The target is holo-[acyl-carrier-protein] synthase from Neisseria meningitidis serogroup C / serotype 2a, the enzyme that attaches phosphopantetheine to acyl carrier protein. The site is a patch of helices, loops and strands that mixes hydrophobic and charged side chains.

Target sequence: MIYGIGTDIVSLKRIIRLNKKFGQAFAGRILTPEELLEFPQAGKPVNYLAKRFAAKEAFAKAVGTGIRGAVSFRNIGIGHDALGKPEFFYGPALSKWLEEQGISRVSLSMSDEEDTVLAFVVAEK

Starting antibody Fv: VH: QITLKESGPTLVKPTQTLTLTCTVSGFSLTSYAVNWIRQPPGKALEWLGVITRKGYAIYNAAFMSRLTITKDNSKNQVVLTMNNMDPVDTATYYCARTARGTVNIFFDYWGQGTLVTVSS VL: DIQMTQSPSSLSASVGDRVTITCKASQDIEYGLAWYQQKPGKAPKLLIYDAATRFTGVPDRFSGSGYGTDFTFTISSLQPEDIATYFCQQSYEVQATFGQGTKLEIK

Predicted structure:
């Protein structure tokens, strides 16, 4: 049963502008500690940030809150399974919140073009 | 079966360069980041730095001018190099693996540690 | 840097006692706290992560709680093999920082 869906489209130009506005701290605002370990080796740093930003915004839309409370950039992690498929990881506050809402699974799909990233998220109960 | 083991000299003279090797088994260095952490006698643990799965190193700002962390994935080895050693750098040096599947940074497996004494 | 202040520095208790150790962070770290056990001459072992989650194979007598700045580690019924130093670690940032440790002894 679908709890909600969320999509987000992010231009790379928007990420460049946000990077300039917040300086070196921007990555620290939107990435989890584990993602910050991997970020320096990203072949396309702006694209890496755009994918995480879009995925986390789409997550927040799918669960219906926007980025607030337990649904925060630092509580939403994106990793990859053994096949390289993107998957979500959660901080404990968010994990508990999802359980309280009856959300049993949240799926992520991403696509990108030269200048644009799309994230699509489905939350299931 | 997951193990990490530190090896290298146990005695270093002031100003010399320390080189320690962490040899890992039971996991791939392409799958897990490995950290260097030290404990001076009678003091708290100090995080020195990490080498990521992709081979990028991040250092504690207090030590970054003296540290280099590298690895060889095929040899299952992570190497710490620390320049200009001083007696205050006397400590037990550990390597430790970063846990995965979470958003936070903590260390699920540690080596036994090696005591490095810095004295004339 | 996020400083971790741990208390008490040492503790003596009897087998079967409930033992409580606290750790305080210099800033809000949410649930970003881990607890370790270190026996003399041995490597640290992870017990608790994300403030309250037991690591695989850790006995039920070990537990943790807390959020924000104040965290508690509890051994519900002390066993002889629990003689060790226990320390906390903030896991909120890439650069870990550690409490100074609590040495636990059996009376």
């Amino acid at each position: 049963m679908i709890y909600g869906i969320g999509t987000d489209i992010v231009s790379l130009k928007r990420i460049i502008r946000l990077n300039k506005k917040f300086g070196q701290a921007f990555a620290g605002r939107i990435l989890t500690p584990e993602e910050l370990l991997e970020f320096p080796q990203a072949g396309k740093p702006v694209n890496y940030l755009a994918k995480r930003f879009a995925a986390k915004e789409a997550f927040a839309k799918a669960v219906g809150t926007g980025i607030r409370g337990a649904v925060s950039f630092r509580n939403i992690g994106i990793g990859h399974d053994a096949l390289g498929k993107p998957e979500f990881f959660y901080g404990p506050a968010l994990s508990k919140w999802l359980e309280e809402q009856g959300i049993s699974r949240v799926s992520l799909s991403m696509s990108d073009e030269e200048d644009t990233v799309l994230a699509f998220v489905v939350a299931e109960k | 079966q997951i193990t990490l083991k530190e090896s290298g000299p146990t005695l270093v003279k002031p100003t010399q360069t320390l080189t320690l090797t962490c040899t890992v088994s039971g996991f791939s260095l392409t799958s897990y980041a490995v950290n260097w952490i030290r404990q001076p006698p009678g003091k708290a643990l100090e995080w020195l730095g990490v080498i990521t799965r992709k081979g990028y190193a991040i250092y504690n700002a207090a030590f970054m001018s003296r540290l280099t962390i590298t690895k060889d994935n095929s040899k299952n080895q992570v190497v710490l190099t620390m320049n200009n050693m001083d007696p205050v750098d006397t400590a037990t040096y550990y390597c430790a693996r970063t846990a995965r599947g979470t958003v936070n940074i903590f260390f699920d497996y540690w080596g036994q540690g090696t005591l490095v004494t810095v004295s004339s | 840097d996020i400083q971790m202040t741990q208390s008490p520095s040492s503790l003596s208790a009897s087998v079967g006692d409930r033992v409580t150790i606290t750790c305080k962070a210099s800033q809000d770290i949410e649930y970003g706290l881990a607890w370790y056990q270190q026996k003399p001459g041995k490597a640290p072992k992870l017990l608790i992560y994300d403030a309250a989650t037991r690591f695989t194979g850790v006995p039920d007598r070990f537990s943790g709680s807390g959020y924000g700045t104040d965290f508690t580690f509890t051994i519900s019924s002390l066993q002889p093999e629990d003689i060790a130093t226990y320390f906390c670690q903030q896991s909120y940032e890439v650069q870990a920082t550690f409490g100074q440790g609590t040495k636990l002894e059996i009376k």

All structures and binding outcomes here are computed predictions, not measurements. H: and L: mark the binder's heavy and light chains, and unprefixed residues belong to the target. Numbering is sequential along each chain.

Initially, H:Thr52, H:Ile58, H:Ile105 and L:Val94 surround Leu37, and H:Val103 rests against Thr32 and Tyr90. H:Arg53 forms a salt bridge with Glu38, L:Tyr92 engages Arg74, and L:Tyr31 covers Pro92 and Ala93.

## Mutant 1

With tyrosine in place of H:Ile58 and tryptophan in place of L:Tyr92, predicted binding rises. In CDR-H2, H:Tyr58 keeps the Leu37 contact and adds a hydrogen bond to Gln41, which isoleucine's side chain cannot make. In CDR-L3, L:Trp92 retains the packing and backbone hydrogen bond with Arg74 but loses tyrosine's side-chain bond, while H:Asn104 gains a bond to that arginine. Both mutations enter the working design, their contributions unseparated.

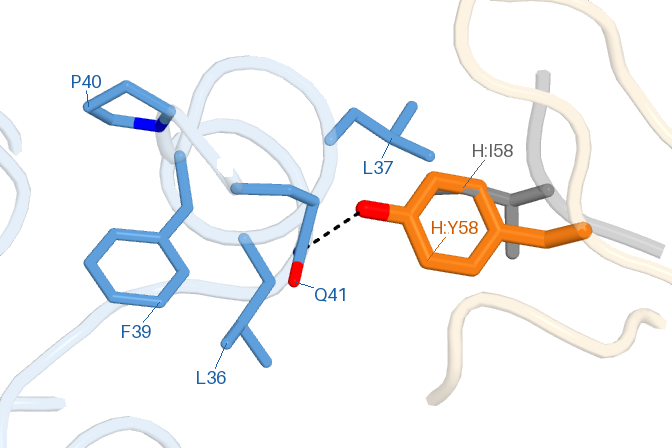
Tyrosine in place of H:Ile58 near Leu37 and Gln41, with the old side chain gray, the new one orange and target residues blue. These views use one predicted model apiece and draw its polar contacts as dashes; the text counts only contacts that most of the models share.

## Mutant 2

With histidine in place of H:Ile105, the modelled interface is plausibly as stable as before. This CDR-H3 isoleucine touches Pro33, Glu34 and Leu37, whereas histidine keeps only Leu37. The H:Arg53 salt bridge to Glu38 also disappears, though new CDR-H2 packing may compensate. The working design keeps isoleucine.

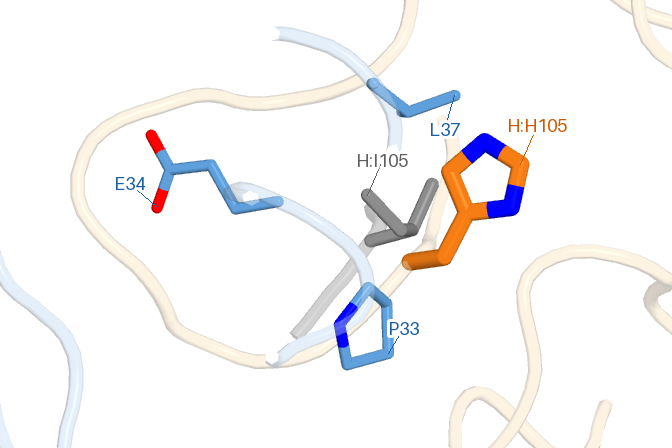
Histidine in place of H:Ile105, beside Pro33, Glu34 and Leu37.

## Mutant 3

The variant with leucine in place of H:Val50 and tryptophan in place of L:Tyr31 is predicted to bind far worse. Leucine in CDR-H2 presses against Leu37, which valine only grazes, and tryptophan in CDR-L1 covers Pro92 and Ala93 as tyrosine does. These contacts do not explain so large a drop. Either larger side chain might crowd the interface, and neither is kept.

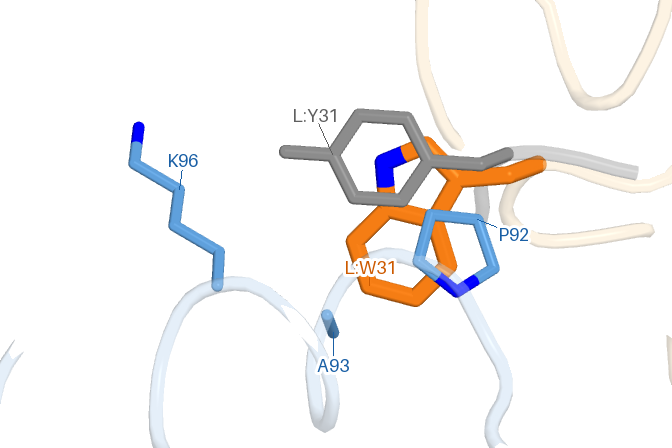
Tryptophan in place of L:Tyr31, with Pro92, Ala93 and Lys96.

## Mutant 4

Tyrosine in place of H:Val50, together with asparagine in place of H:Val103, sharply reduces predicted target engagement. In the working design, H:Val103 of CDR-H3 nestles against Thr32, Tyr90 and Gly91. The mutant cannot be placed reliably on the target, so its contacts are unknown. Burying a polar amide could be costly, as could forcing a ring in beside Leu37. Both valines stay.

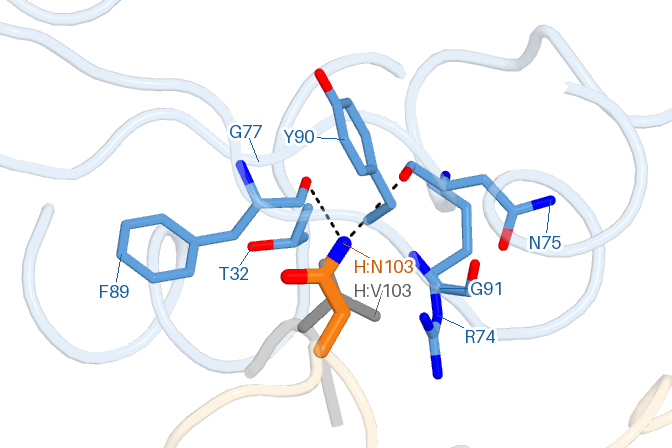
Asparagine in place of H:Val103, among Thr32, Phe89, Tyr90 and Gly91.

## Mutant 5

With valine in place of L:Leu33 and tyrosine in place of L:Trp92, computed binding stays about level. Neither residue at L:33, in CDR-L1, makes lasting target contact. The restored tyrosine regains its side-chain hydrogen bond to Arg74 as H:Asn104 loses its own, apparently an even trade. This suggests that H:Tyr58 drives the gain in mutant 1, although the accompanying valine clouds the comparison. Neither mutation is adopted.

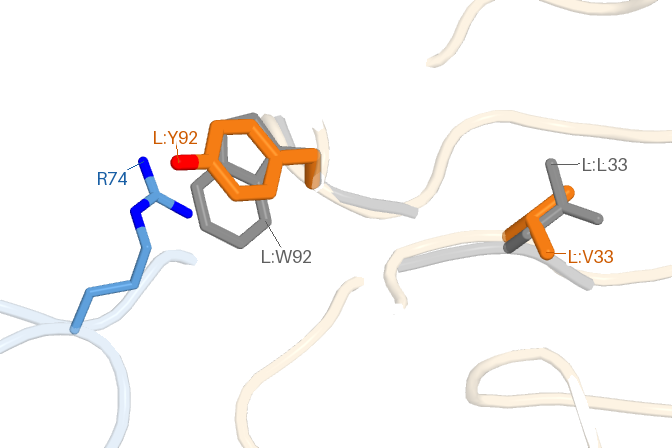
Tyrosine in place of L:Trp92 and valine in place of L:Leu33, shown with Arg74.

## Mutant 6

Asparagine in place of H:Arg53 leaves the modelled interface plausibly less stable. The CDR-H2 arginine lies along Glu38 and pairs with its charge, while the shorter, neutral asparagine has no consistent contact. H:Lys54 takes over the salt bridge, but that seems insufficient, suggesting that reach and positive charge matter at H:53. Arginine stays.

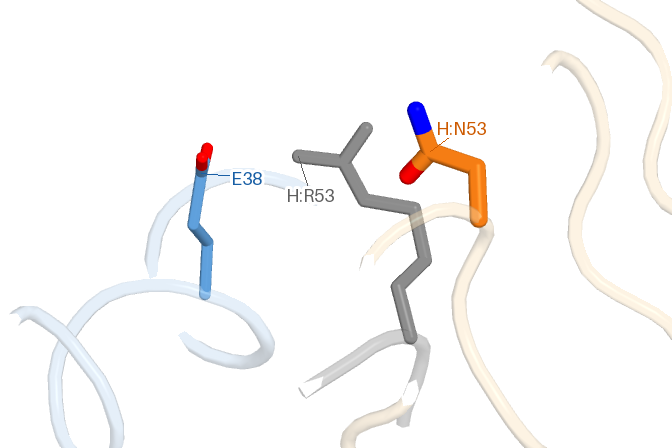
Asparagine in place of H:Arg53, near Glu38.

## Mutant 7

The variant with tryptophan in place of H:Tyr56 and tyrosine in place of H:Gly101 is expected to bind better. The broader CDR-H2 ring keeps Pro40 and Gln41 and extends to Ala42. In CDR-H3, tyrosine leans on Phe89, which glycine hardly reaches, and its backbone hydrogen-bonds to Glu34. H:Val103 also gains a backbone-to-backbone bond with Glu34. Either added packing or a better seated loop could account for the improvement, and both mutations join the working design.

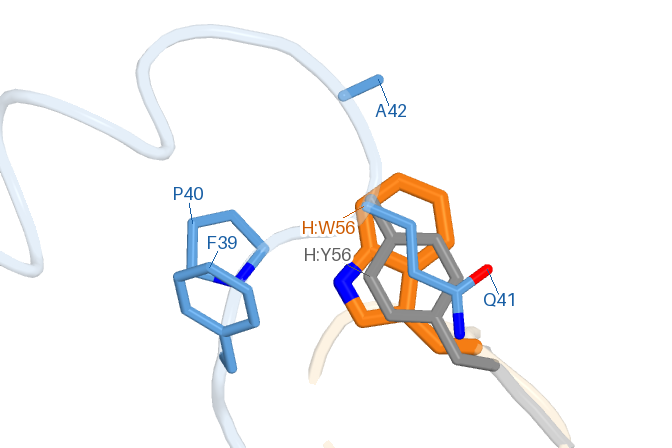
Tryptophan in place of H:Tyr56, alongside Pro40, Gln41 and Ala42.

## Mutant 8

Serine in place of H:Ala99 gives predicted engagement comparable to the working design. Alanine in CDR-H3 only brushes Glu34, and the added hydroxyl finds no steady target partner. H:Arg53 switches its salt bridge from Glu38 to Glu34, hinting that either glutamate can serve. Alanine is retained.

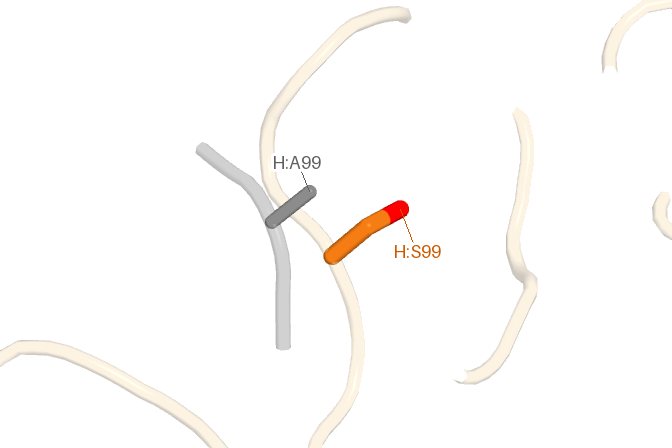
Serine in place of H:Ala99, with no target residue near enough to draw.

## Mutant 9

With arginine in place of H:Thr102 and serine in place of L:Thr53, predicted binding holds roughly steady. The CDR-H3 arginine, like threonine, merely skims Glu34 and forms no salt bridge despite its complementary charge. Position L:53, in CDR-L2, has no persistent contact either way. Both positions appear peripheral, and the threonines remain.

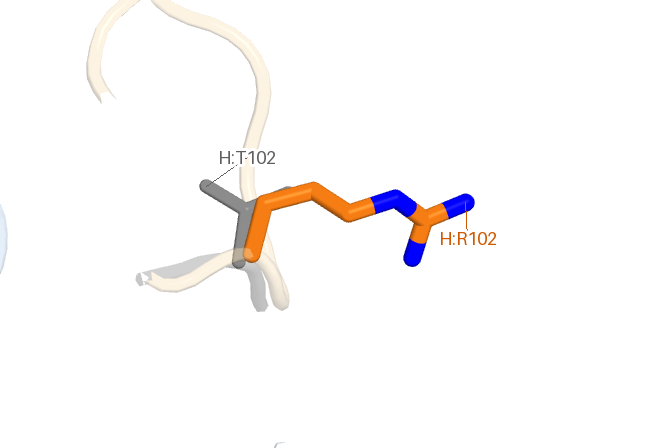
Arginine in place of H:Thr102, with no target residue within drawing range.

## Mutant 10

With isoleucine in place of H:Tyr101, the computed interface is plausibly as stable as before. Isoleucine gives up both the Phe89 packing and the Glu34 hydrogen bond, while H:Arg53 shifts to Glu34 and bonds to the Leu37 backbone. The tyrosine's contacts thus seem dispensable. That points toward H:Trp56 in mutant 7, although simply replacing flexible glycine could also help. The working design keeps tyrosine.

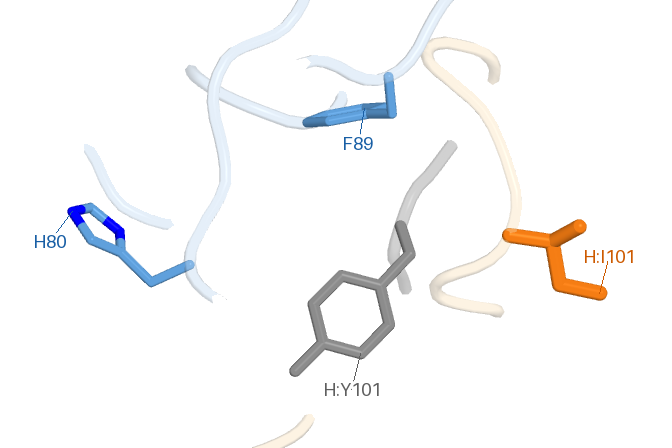
Isoleucine in place of H:Tyr101, with His80 and Phe89.

## Mutant 11

The variant with aspartate in place of L:Trp92 is predicted to bind about the same. A salt bridge to Arg74 replaces tryptophan's packing and backbone hydrogen bond, and L:Tyr31 trades Ala93 for Asn75 and Gly91. Arginine's flat, charged head can partner either a ring or a carboxylate, which may explain why tyrosine, tryptophan and aspartate fare alike. Tryptophan stays.

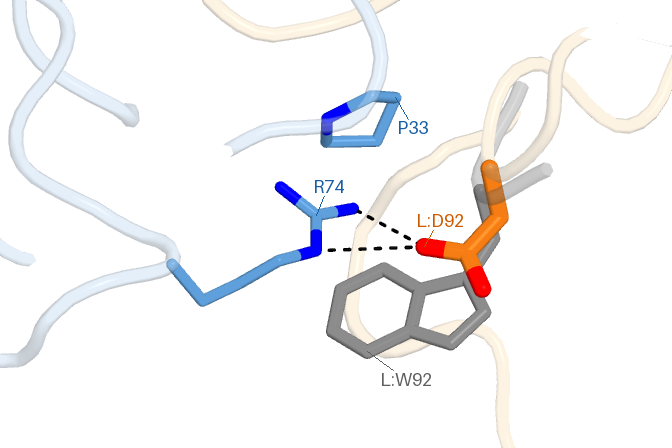
Aspartate in place of L:Trp92, beside Pro33 and Arg74.

## Mutant 12

Arginine in place of H:Lys54 improves predicted engagement over the working design. The CDR-H2 lysine has no stable hold on the target, whereas arginine lies against Glu38 and Pro40 and hydrogen-bonds to the Glu38 backbone. Since the charge is unchanged, the guanidinium group's shape and hydrogen bonding probably matter.

H:Arg53 and H:Tyr58 also gain bonds to the backbones of Leu37 and Leu36, respectively, and H:Arg100 forms a salt bridge with Glu34. H:Trp56 loses Pro40 and Ala42, and H:Tyr101 loses Phe89. The mutation is carried forward.

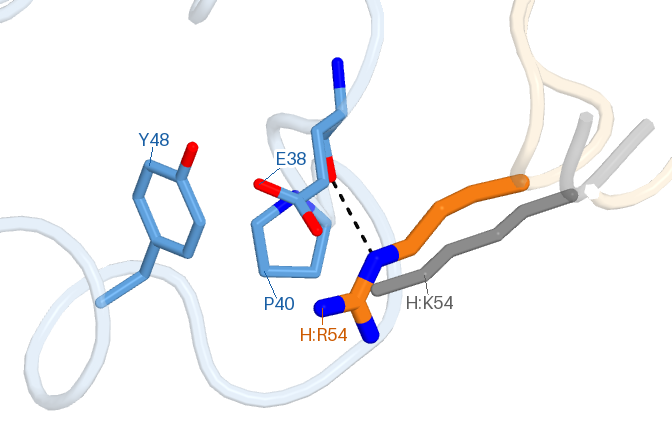
Arginine in place of H:Lys54, with Glu38, Pro40 and Tyr48.

## Mutant 13

With asparagine in place of H:Val103 and serine in place of L:Tyr31, predicted binding falls steeply. Valine fits against Thr32, Phe89, Tyr90 and Gly91, and tyrosine covers Pro92 and Ala93. No dependable binding arrangement emerges for the mutant. Both mutations replace packing surface with polar groups, so either could be responsible, and neither is kept.

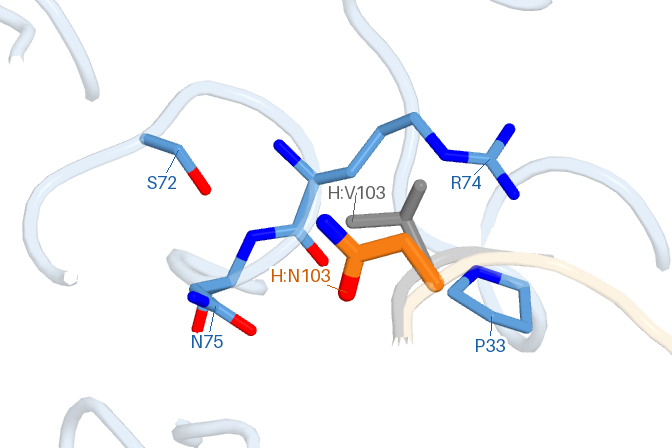
Asparagine in place of H:Val103, with the old binder overlaid on the new pose near Pro33, Ser72, Arg74 and Asn75.

## Mutant 14

With serine in place of H:Val103 and tyrosine in place of L:Val94, the modelled interface is plausibly far less stable. L:Val94 in CDR-L3 sits against Pro33, Leu36 and Leu37, where a ring may not fit, and serine would supply little of the hydrophobic surface of H:Val103. The mutant's placement is too uncertain to distinguish these explanations. Both mutations are dropped.

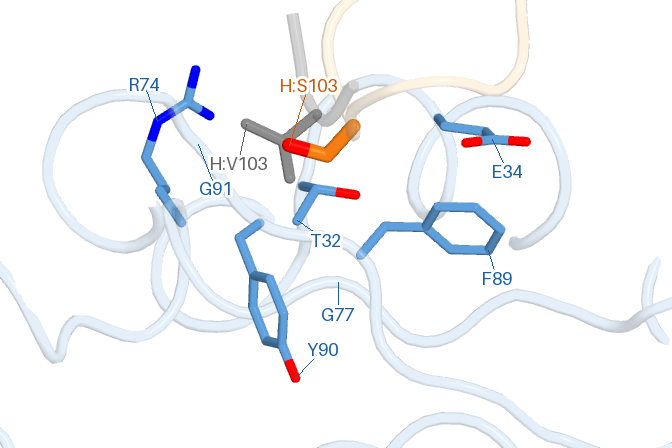
Serine in place of H:Val103, among Thr32, Glu34, Phe89, Tyr90 and Gly91.

## The resulting design

The best design overall is mutant 12, predicted to bind far better than the start and with a confidently modelled interface. Its mutated residues are H:Arg54, H:Trp56, H:Tyr58, H:Tyr101 and L:Trp92.

Final sequence: VH: QITLKESGPTLVKPTQTLTLTCTVSGFSLTSYAVNWIRQPPGKALEWLGVITRRGWAYYNAAFMSRLTITKDNSKNQVVLTMNNMDPVDTATYYCARTARYTVNIFFDYWGQGTLVTVSS VL: DIQMTQSPSSLSASVGDRVTITCKASQDIEYGLAWYQQKPGKAPKLLIYDAATRFTGVPDRFSGSGYGTDFTFTISSLQPEDIATYFCQQSWEVQATFGQGTKLEIK

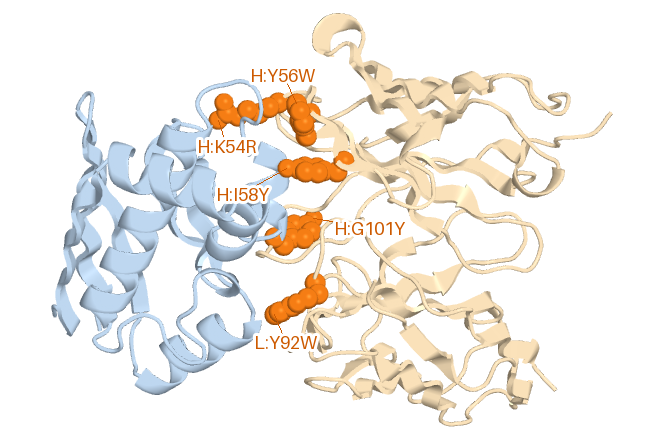
The whole final complex, with the target pale blue, the binder pale orange and side chains that differ from the start as orange spheres.

## What the target wants

The predictions favor a hydrophobic center around Pro33 and Leu37, supplied by compact side chains including H:Val50, H:Ile105 and L:Val94, although H:105 tolerates histidine. They also favor keeping H:Val103 against Thr32 and Tyr90, and L:Tyr31 over Pro92 and Ala93.

Around that center, they favor arginines at H:53 and H:54, facing the acidic Glu34 and Glu38 region, each supported by a single-mutation comparison. Tryptophan at H:56 and a hydrogen-bonding tyrosine at H:58 appear to suit the area around Gln41, on evidence from paired mutations. Position L:92 can meet Arg74 with either a ring or an acid, and the alternatives to H:Ala99, H:Tyr101 and H:Thr102 change little.

The predictions argue against a short, neutral residue at H:53, polar residues at H:103, added bulk at H:50 or L:94, and tryptophan or serine at L:31. Apart from H:53, these warnings rest on paired mutations. The most consistent concerns H:Val103: every mutant that makes this position polar is predicted to bind far worse.